A minibinder for the UPF0145 protein VC_A0951

The target is VC_A0951, a bacterial protein of the UPF0145 family. Its binding site combines an exposed strand edge, the face of a neighboring helix and a nearby loop.

Target sequence: MIVTTTPNIEGKRIVRYCGVIAGEAILGANIFKDLSAGIRDIVGGRSGTYERELEKARAIALEELQQHAVALGANAVVGIDLDYETFGKANGMLMVSVSGTAVVVE

Starting binder, 88 residues: GQLEEWRRMLRELERQDDSPEMRRMRRAVRRMIRAIERGASERVSDRAFYDVLDALSDLMEAGYNVMFIMYSRGGRRYVVSFDVKRKQ

The two are predicted to dock like this:
């Protein structure tokens, strides 16, 4: 399945808009409570351990997005956006979200 | 699947010390496991899940290094990875 940040897929035509969809994963790590690391440093890949876990969380969010697209009968997702938001007591948790528009292209 | 992931998390927690925070954490995970086993309503399952997250936050504040990944699919909650270790 094609999943892209662009609003369209070059060489293909959108023949159906199936809906807005999202996929999410929660990553918990003490580093979010320690301001020295900050969310920007984690997203920027400065720690090898947290970098791998963040990659896994992103992959899961993308997989969940694609599962929702398949359930709607879509064959592509366009206009995707990745978002990171801290939450929980003392911001010890990170919500990794991806959203997009499920479509059928020809 | 889902239940095995939560049971694995519980087994990791059971290897830890017996602090009040760890006992609360184990209880929260056991409640989550029971909710899954009984096929509890979405409301009951969500409450159990949020209690797990609250207990994880308390554990982090109590001097444990915690790392986890969790997600939801079709109203079900999954634990992809979990690691816990007492700081120092």
């Amino acid at each position: 399945m094609i999943v892209t940040t662009t609003p369209n897929i070059e060489g293909k035509r959108i023949v159906r808009y199936c809906g807005v969809i999202a996929g999410e994963a929660i990553l918990g790590a003490n580093i979010f409570k320690d301001l020295s690391a900050g969310i920007r440093d984690i997203v920027g890949g400065r720690s090898g351990t947290y970098e791998r876990e963040l990659e896994k969380a992103r992959a899961i969010a993308l997989e969940e997005l694609q599962q929702h697209a398949v359930a709607l009968g879509a064959n592509a997702v366009v206009g995707i956006d990745l978002d990171y938001e801290t939450f929980g007591k003392a911001n010890g948790m990170l919500m990794v979200s991806v959203s997009g528009t499920a479509v059928v292209v020809e | 699947g889902q239940l095995e992931e939560w049971r694995r998390m519980l087994r990791e927690l059971e290897r830890q010390d017996d602090s009040p925070e760890m006992r609360r954490m184990r209880r929260a995970v056991r409640r989550m496991i029971r909710a899954i086993e009984r096929g509890a309503s979405e409301r009951v399952s969500d409450r159990a899940f949020y209690d797990v997250l609250d207990a994880l936050s308390d554990l982090m504040e109590a001097g444990y290094n915690v790392m986890f990944i969790m997600y939801s699919r079709g109203g079900r909650r999954y634990v992809v990875s979990f690691d816990v270790k007492r700081k120092q």

The binder's first strand pairs with the target's strand at I26 and G28, and its side chains reach the target helix that carries E53, K56, I60 and E64. The binder's third helix lies against the target around K89 and M93. All structures here are computed, and every change in binding is a prediction rather than a measurement. Each mutant is built on, and compared with, the best design so far, called the template.

1. V66H alters a residue in the binder's first strand whose backbone hydrogen-bonds to target N30. In this mutant, the predicted bond with the target is far weaker than in the template. No reliable bound arrangement emerges. Since the original contact uses the backbone, valine may matter indirectly, by holding the strand in shape.

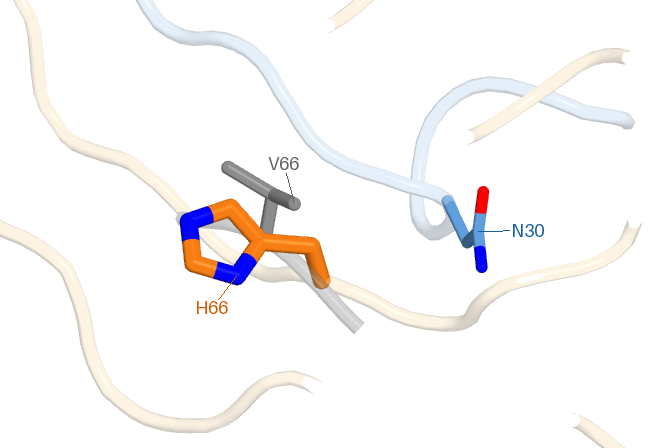
V66H is shown near target N30, with the old side chain in gray, the new one in orange and target residues in blue. Throughout, dashed lines are the polar contacts of just the one model drawn; the discussion ignores those that don't recur across predictions.

2. M67L replaces a methionine in the same strand that rests against target T49, Y50 and E53. Compared with the template, it produces tighter predicted binding and is carried forward. Leucine keeps only the contact with E53, while binder R73 gains a salt bridge to target E63. A less flexible side chain may cost less to hold in place, offsetting its shorter reach.

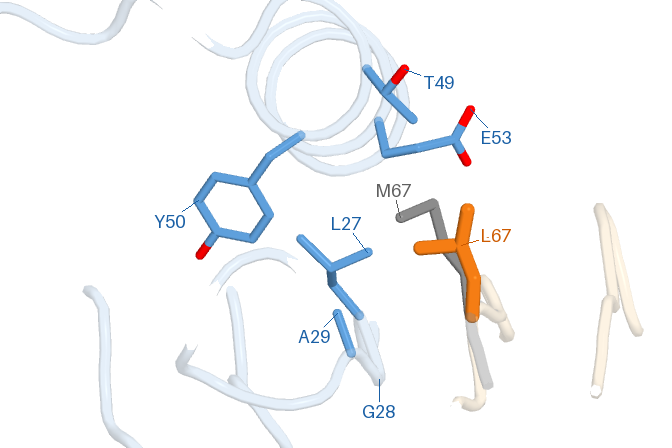
M67L is shown with target residues including T49, Y50 and E53.

3. V66R returns to the valine whose backbone bonds to target N30. The substitution is predicted to weaken binding greatly, and the model cannot place the binder with any certainty. Like histidine, arginine is larger and more polar than valine, and either property could unsettle the strand.

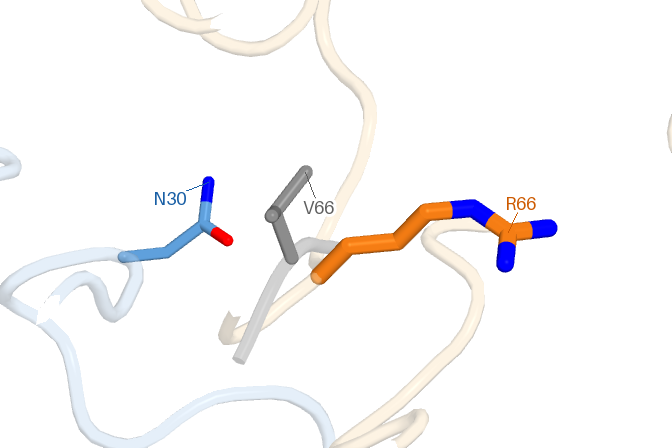
V66R is shown near target N30, with the mutant laid onto the earlier design's pose.

4. I69E changes a first-strand isoleucine nestled among target L27, E53, K56 and A57. It renders the binder far less potent at binding in the prediction, with no dependable complex. Although target K56 could offer a charge partner, glutamate would probably be partly buried beside L27 and repelled by E53.

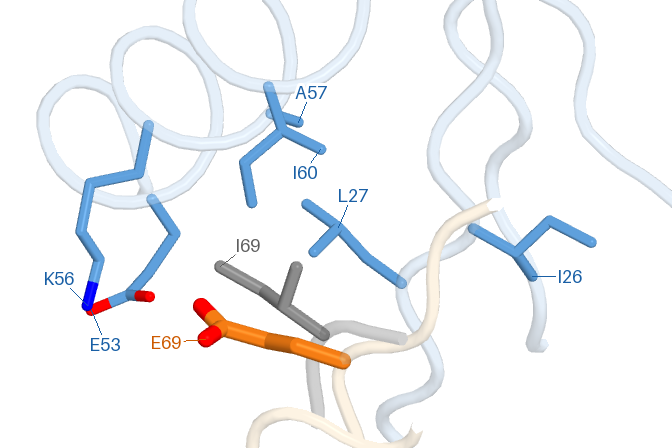
I69E is shown with target residues including L27, E53, K56 and A57.

5. S57A/F68Y alters a third-helix serine touching target K89 and a first-strand phenylalanine touching target I26, G28 and M93, which also pairs its backbone with G28. The double change hurts predicted binding severely, leaving the binder's position uncertain. Tyrosine's hydroxyl may fit poorly in nonpolar surroundings, but the effects of the two substitutions cannot be separated.

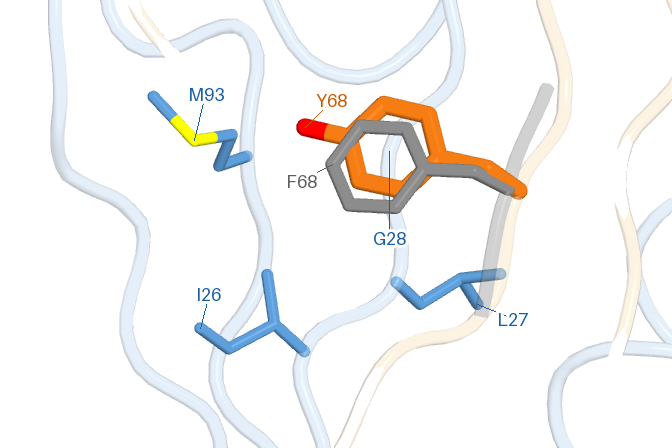
F68Y is shown with target I26, L27, G28 and M93.

6. V66S puts a small polar residue in place of the valine that bonds to target N30. Predicted affinity decreases sharply relative to the template. Serine keeps that bond and adds a backbone-to-backbone one with N30. Binder S57 bonds to the backbone of target K89, and binder M60 trades target G28 and A29 for M93. Size alone cannot explain the results at position 66, so valine's branched, nonpolar character is the likelier requirement.

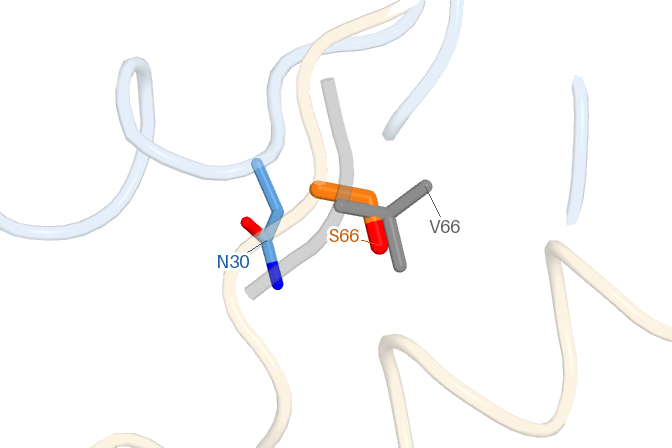
V66S is shown near target N30.

7. S81T changes a serine in the binder's second strand that hydrogen-bonds to target E53. The modelled bond with the target is stronger than in the template, and this mutant becomes the new template. Threonine bonds to target K56 instead, and the bridge from binder R73 to target E63 disappears. Threonine keeps a hydroxyl while adding a branch that suits strands, which may steady this position.

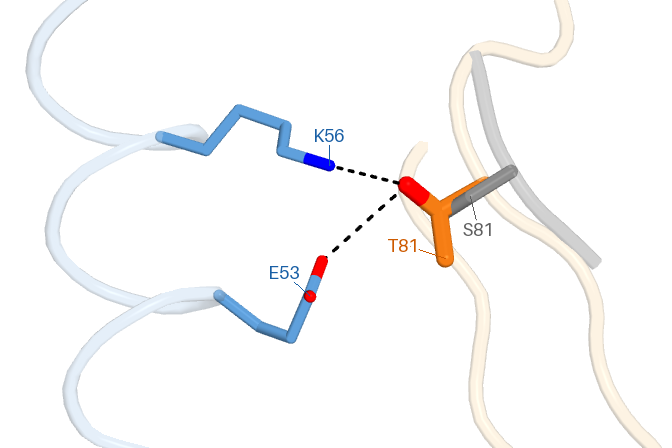
S81T is shown with target E53 and K56.

8. Y71V/R73K alters two first-strand residues: the tyrosine lies against target A25, I60 and E64, and the arginine forms a salt bridge with E64. The pair produces looser predicted binding than the template. Valine reaches only E64, and lysine pairs with target E24. Binder R76 and Y78 pick up polar contacts with target E64, and the backbone of binder M60 bonds to target K33. These gains may not repay the lost cover over target A25 and I60, though neither substitution is tested alone.

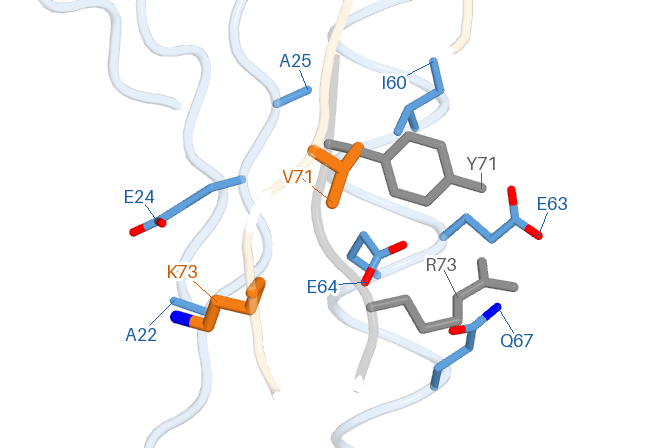
Y71V/R73K is shown with target residues including E24, A25, I60 and E64.

9. F68Q replaces the binder ring that sits against target I26, G28 and M93. It is predicted to weaken binding drastically, and no trustworthy complex forms in the model. Glutamine could still make the backbone bond to target G28, so the loss probably reflects a need for a nonpolar side chain, whether at the interface or within the binder's own fold.

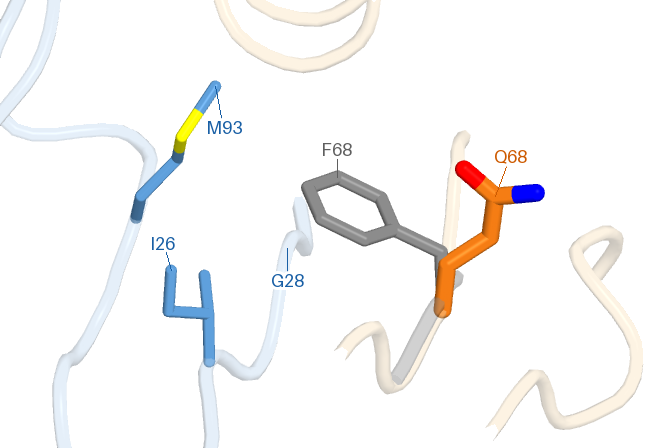
F68Q is shown with target I26, G28 and M93.

10. T81R exchanges the threonine bonded to target K56 for a long, positive residue. In the prediction, it renders the binder less potent at binding. Arginine forms a salt bridge with target E53, but binder R24 now sits near the like-charged target K89, and binder M60 loses touch with target K33. Accommodating the long side chain may shift the binder enough to outweigh the new bridge.

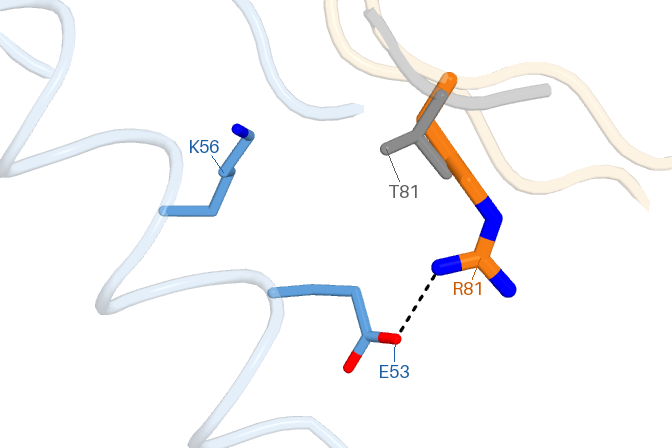
T81R is shown with target E53 and K56.

11. T81A trims the same threonine, the partner of target K56, to a methyl side chain. The change hurts predicted binding. Alanine only grazes target E53, although binder R73 regains its bridge to target E63. Together with the serine and arginine results, this suggests that a compact, branched residue with a hydroxyl fits best.

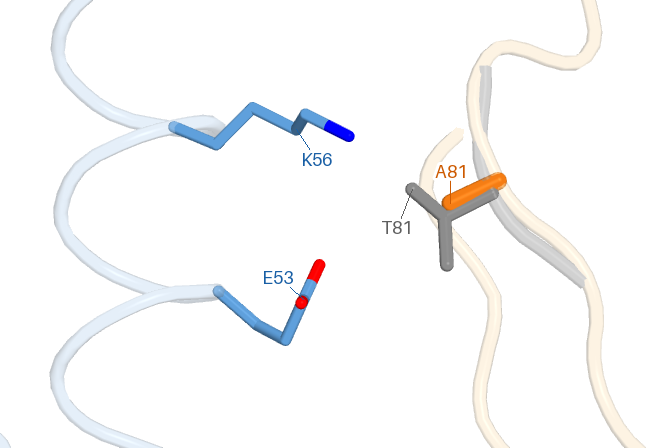
T81A is shown with target E53 and K56.

12. Y64L changes a first-strand tyrosine whose backbone hydrogen-bonds to target N30. With the template as reference, computed affinity decreases. The backbone bond survives, binder R73 bridges to target E63, and binder M60 leaves target K33. These contacts do not clearly explain the loss.

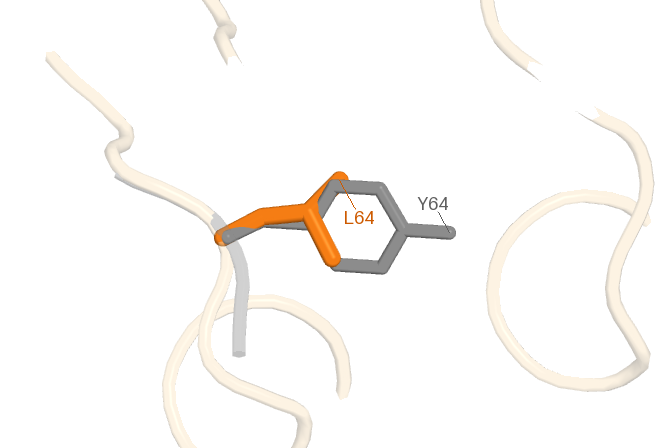
Y64L is shown with no target residue close enough to be drawn.

13. I69L/M70A alters the isoleucine among target L27, E53, K56 and A57, along with the adjacent methionine, whose backbone pairs with target I26. The predicted bond with the target is stronger than in the template, and both substitutions are kept. Leucine trades target E53 for I60, while alanine preserves the backbone pairing. Binder L53, L56 and T81 gain contacts with target F87, M93 and E53, respectively, and binder F68 gives up its packing against the target. The interface seems to settle into a better nonpolar fit, but neither substitution can be credited alone.

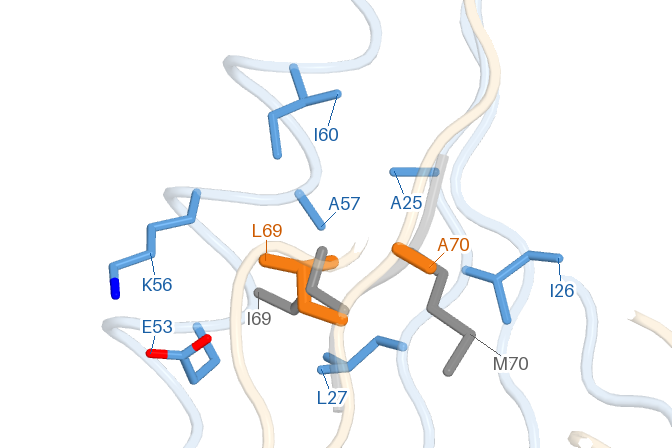
I69L/M70A is shown with target residues including I26, L27, K56, A57 and I60.

14. L56E puts a charge on the binder's third helix, where leucine now touches target M93. Compared with the template, it produces looser predicted binding. Glutamate still touches M93, but a carboxylate is probably a poor neighbor for methionine, giving up water without gaining a charge partner.

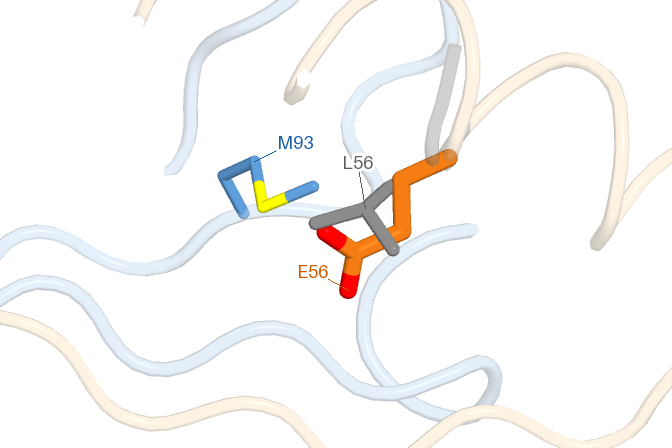
L56E is shown with target M93.

15. M60F/T81I replaces a third-helix methionine spanning target G28, A29, N30, K33 and G92, and the threonine that now bonds to target E53. The pair is predicted to weaken binding greatly. Phenylalanine retains only N30, and isoleucine makes no lasting contact. Binder F49, L53 and L56 lose target I26, F87 and M93, respectively, while binder F68 gains target G28 and M93, and binder F82 gains target E53. The third helix appears displaced, though this mutant cannot show which substitution is responsible.

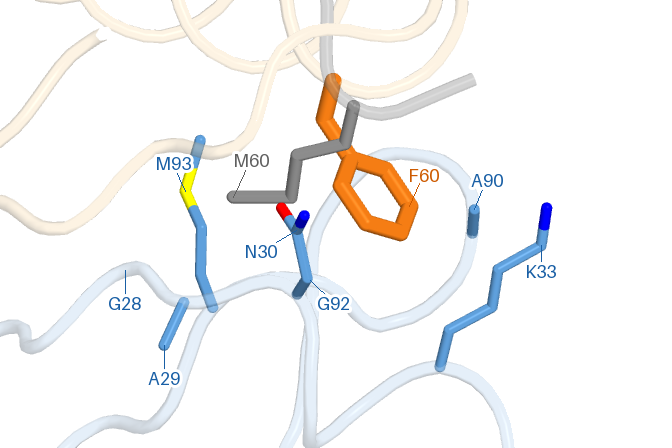
M60F is shown with target residues including G28, A29, N30, K33 and G92.

16. M60F alone changes the methionine spanning target G28, A29, N30, K33 and G92, leaving binder T81 intact. It renders the binder far less potent at binding in the model, so this substitution suffices for a large loss. The ring keeps most of those neighbors but exchanges K33 for M93, and binder E61 touches target K89. A rigid ring probably follows this backbone-lined surface less well than flexible methionine does.

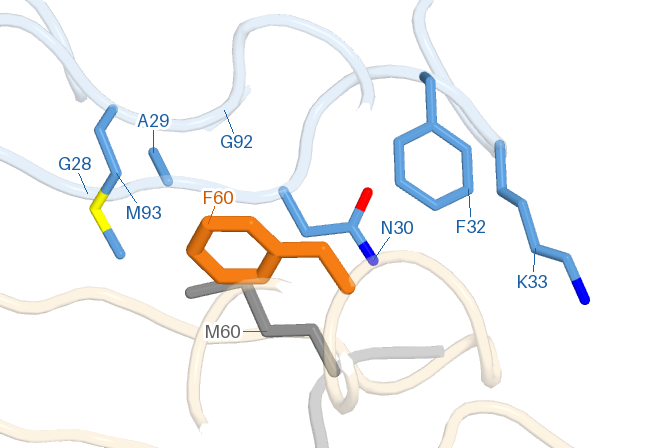
M60F is shown with target residues including G28, A29, N30, K33, G92 and M93.

17. Y71H/V80S changes the tyrosine on target A25, I60 and E64, and a second-strand valine that just brushes target I60. The double change hurts predicted binding. Histidine keeps A25 and I60 but loses E64, serine only skims target K56 and I60, and binder R73 gains a hydrogen bond to target Q67. Reduced nonpolar cover around I60 is a plausible cause, but either substitution could be responsible.

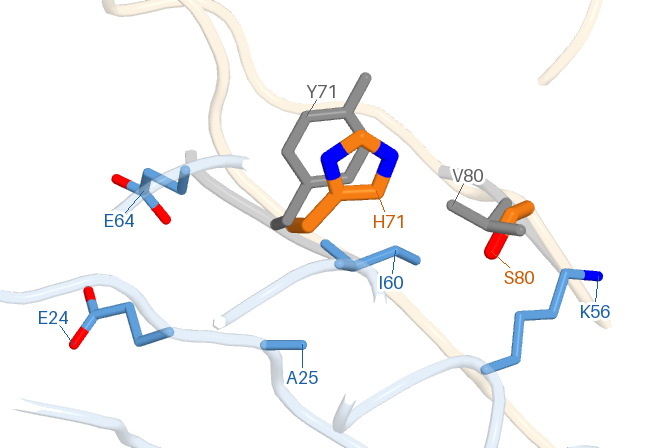
Y71H/V80S is shown with target residues including A25, K56, I60 and E64.

The best design overall is mutant 13, which carries M67L/I69L/M70A/S81T and is predicted to bind far better than the starting binder, with a confidently modelled interface.

Final binder sequence: GQLEEWRRMLRELERQDDSPEMRRMRRAVRRMIRAIERGASERVSDRAFYDVLDALSDLMEAGYNVLFLAYSRGGRRYVVTFDVKRKQ

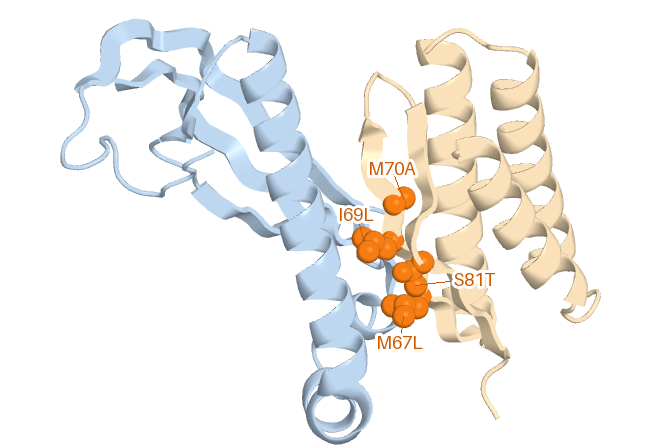
The final complex is shown with the target in pale blue, the binder in pale orange and the side chains that differ from the start as orange spheres.

For this target, the predictions favor a binder strand that pairs through positions 68 and 70 with target G28 and I26, and bonds through the backbone at 64 and 66 to target N30. Side chains still matter along this stretch: tyrosine is preferred at 64, valine at 66 and phenylalanine at 68, whereas alanine suffices at 70 alongside L69.

Facing the target helix, the predictions favor leucine at binder position 67, a nonpolar residue such as leucine at 69, and threonine at 81 near target E53 and K56. Binder Y71 and R73 are worth keeping over target I60 and E64, although they were changed only in double mutants. On the binder's third helix, flexible M60 and nonpolar L56 are preferred. In the final model, binder F49 and L53 add nonpolar contacts, and binder D58 and E61 pair with target K89 and K33, though none of these four was varied.

The substitutions to avoid are polar residues at binder positions 66 and 68, glutamate at 56 or 69, phenylalanine at 60, and arginine or alanine at 81. Several mutants gain a salt bridge or hydrogen bond and still lose predicted affinity, so a new polar contact is not enough reason to keep a substitution.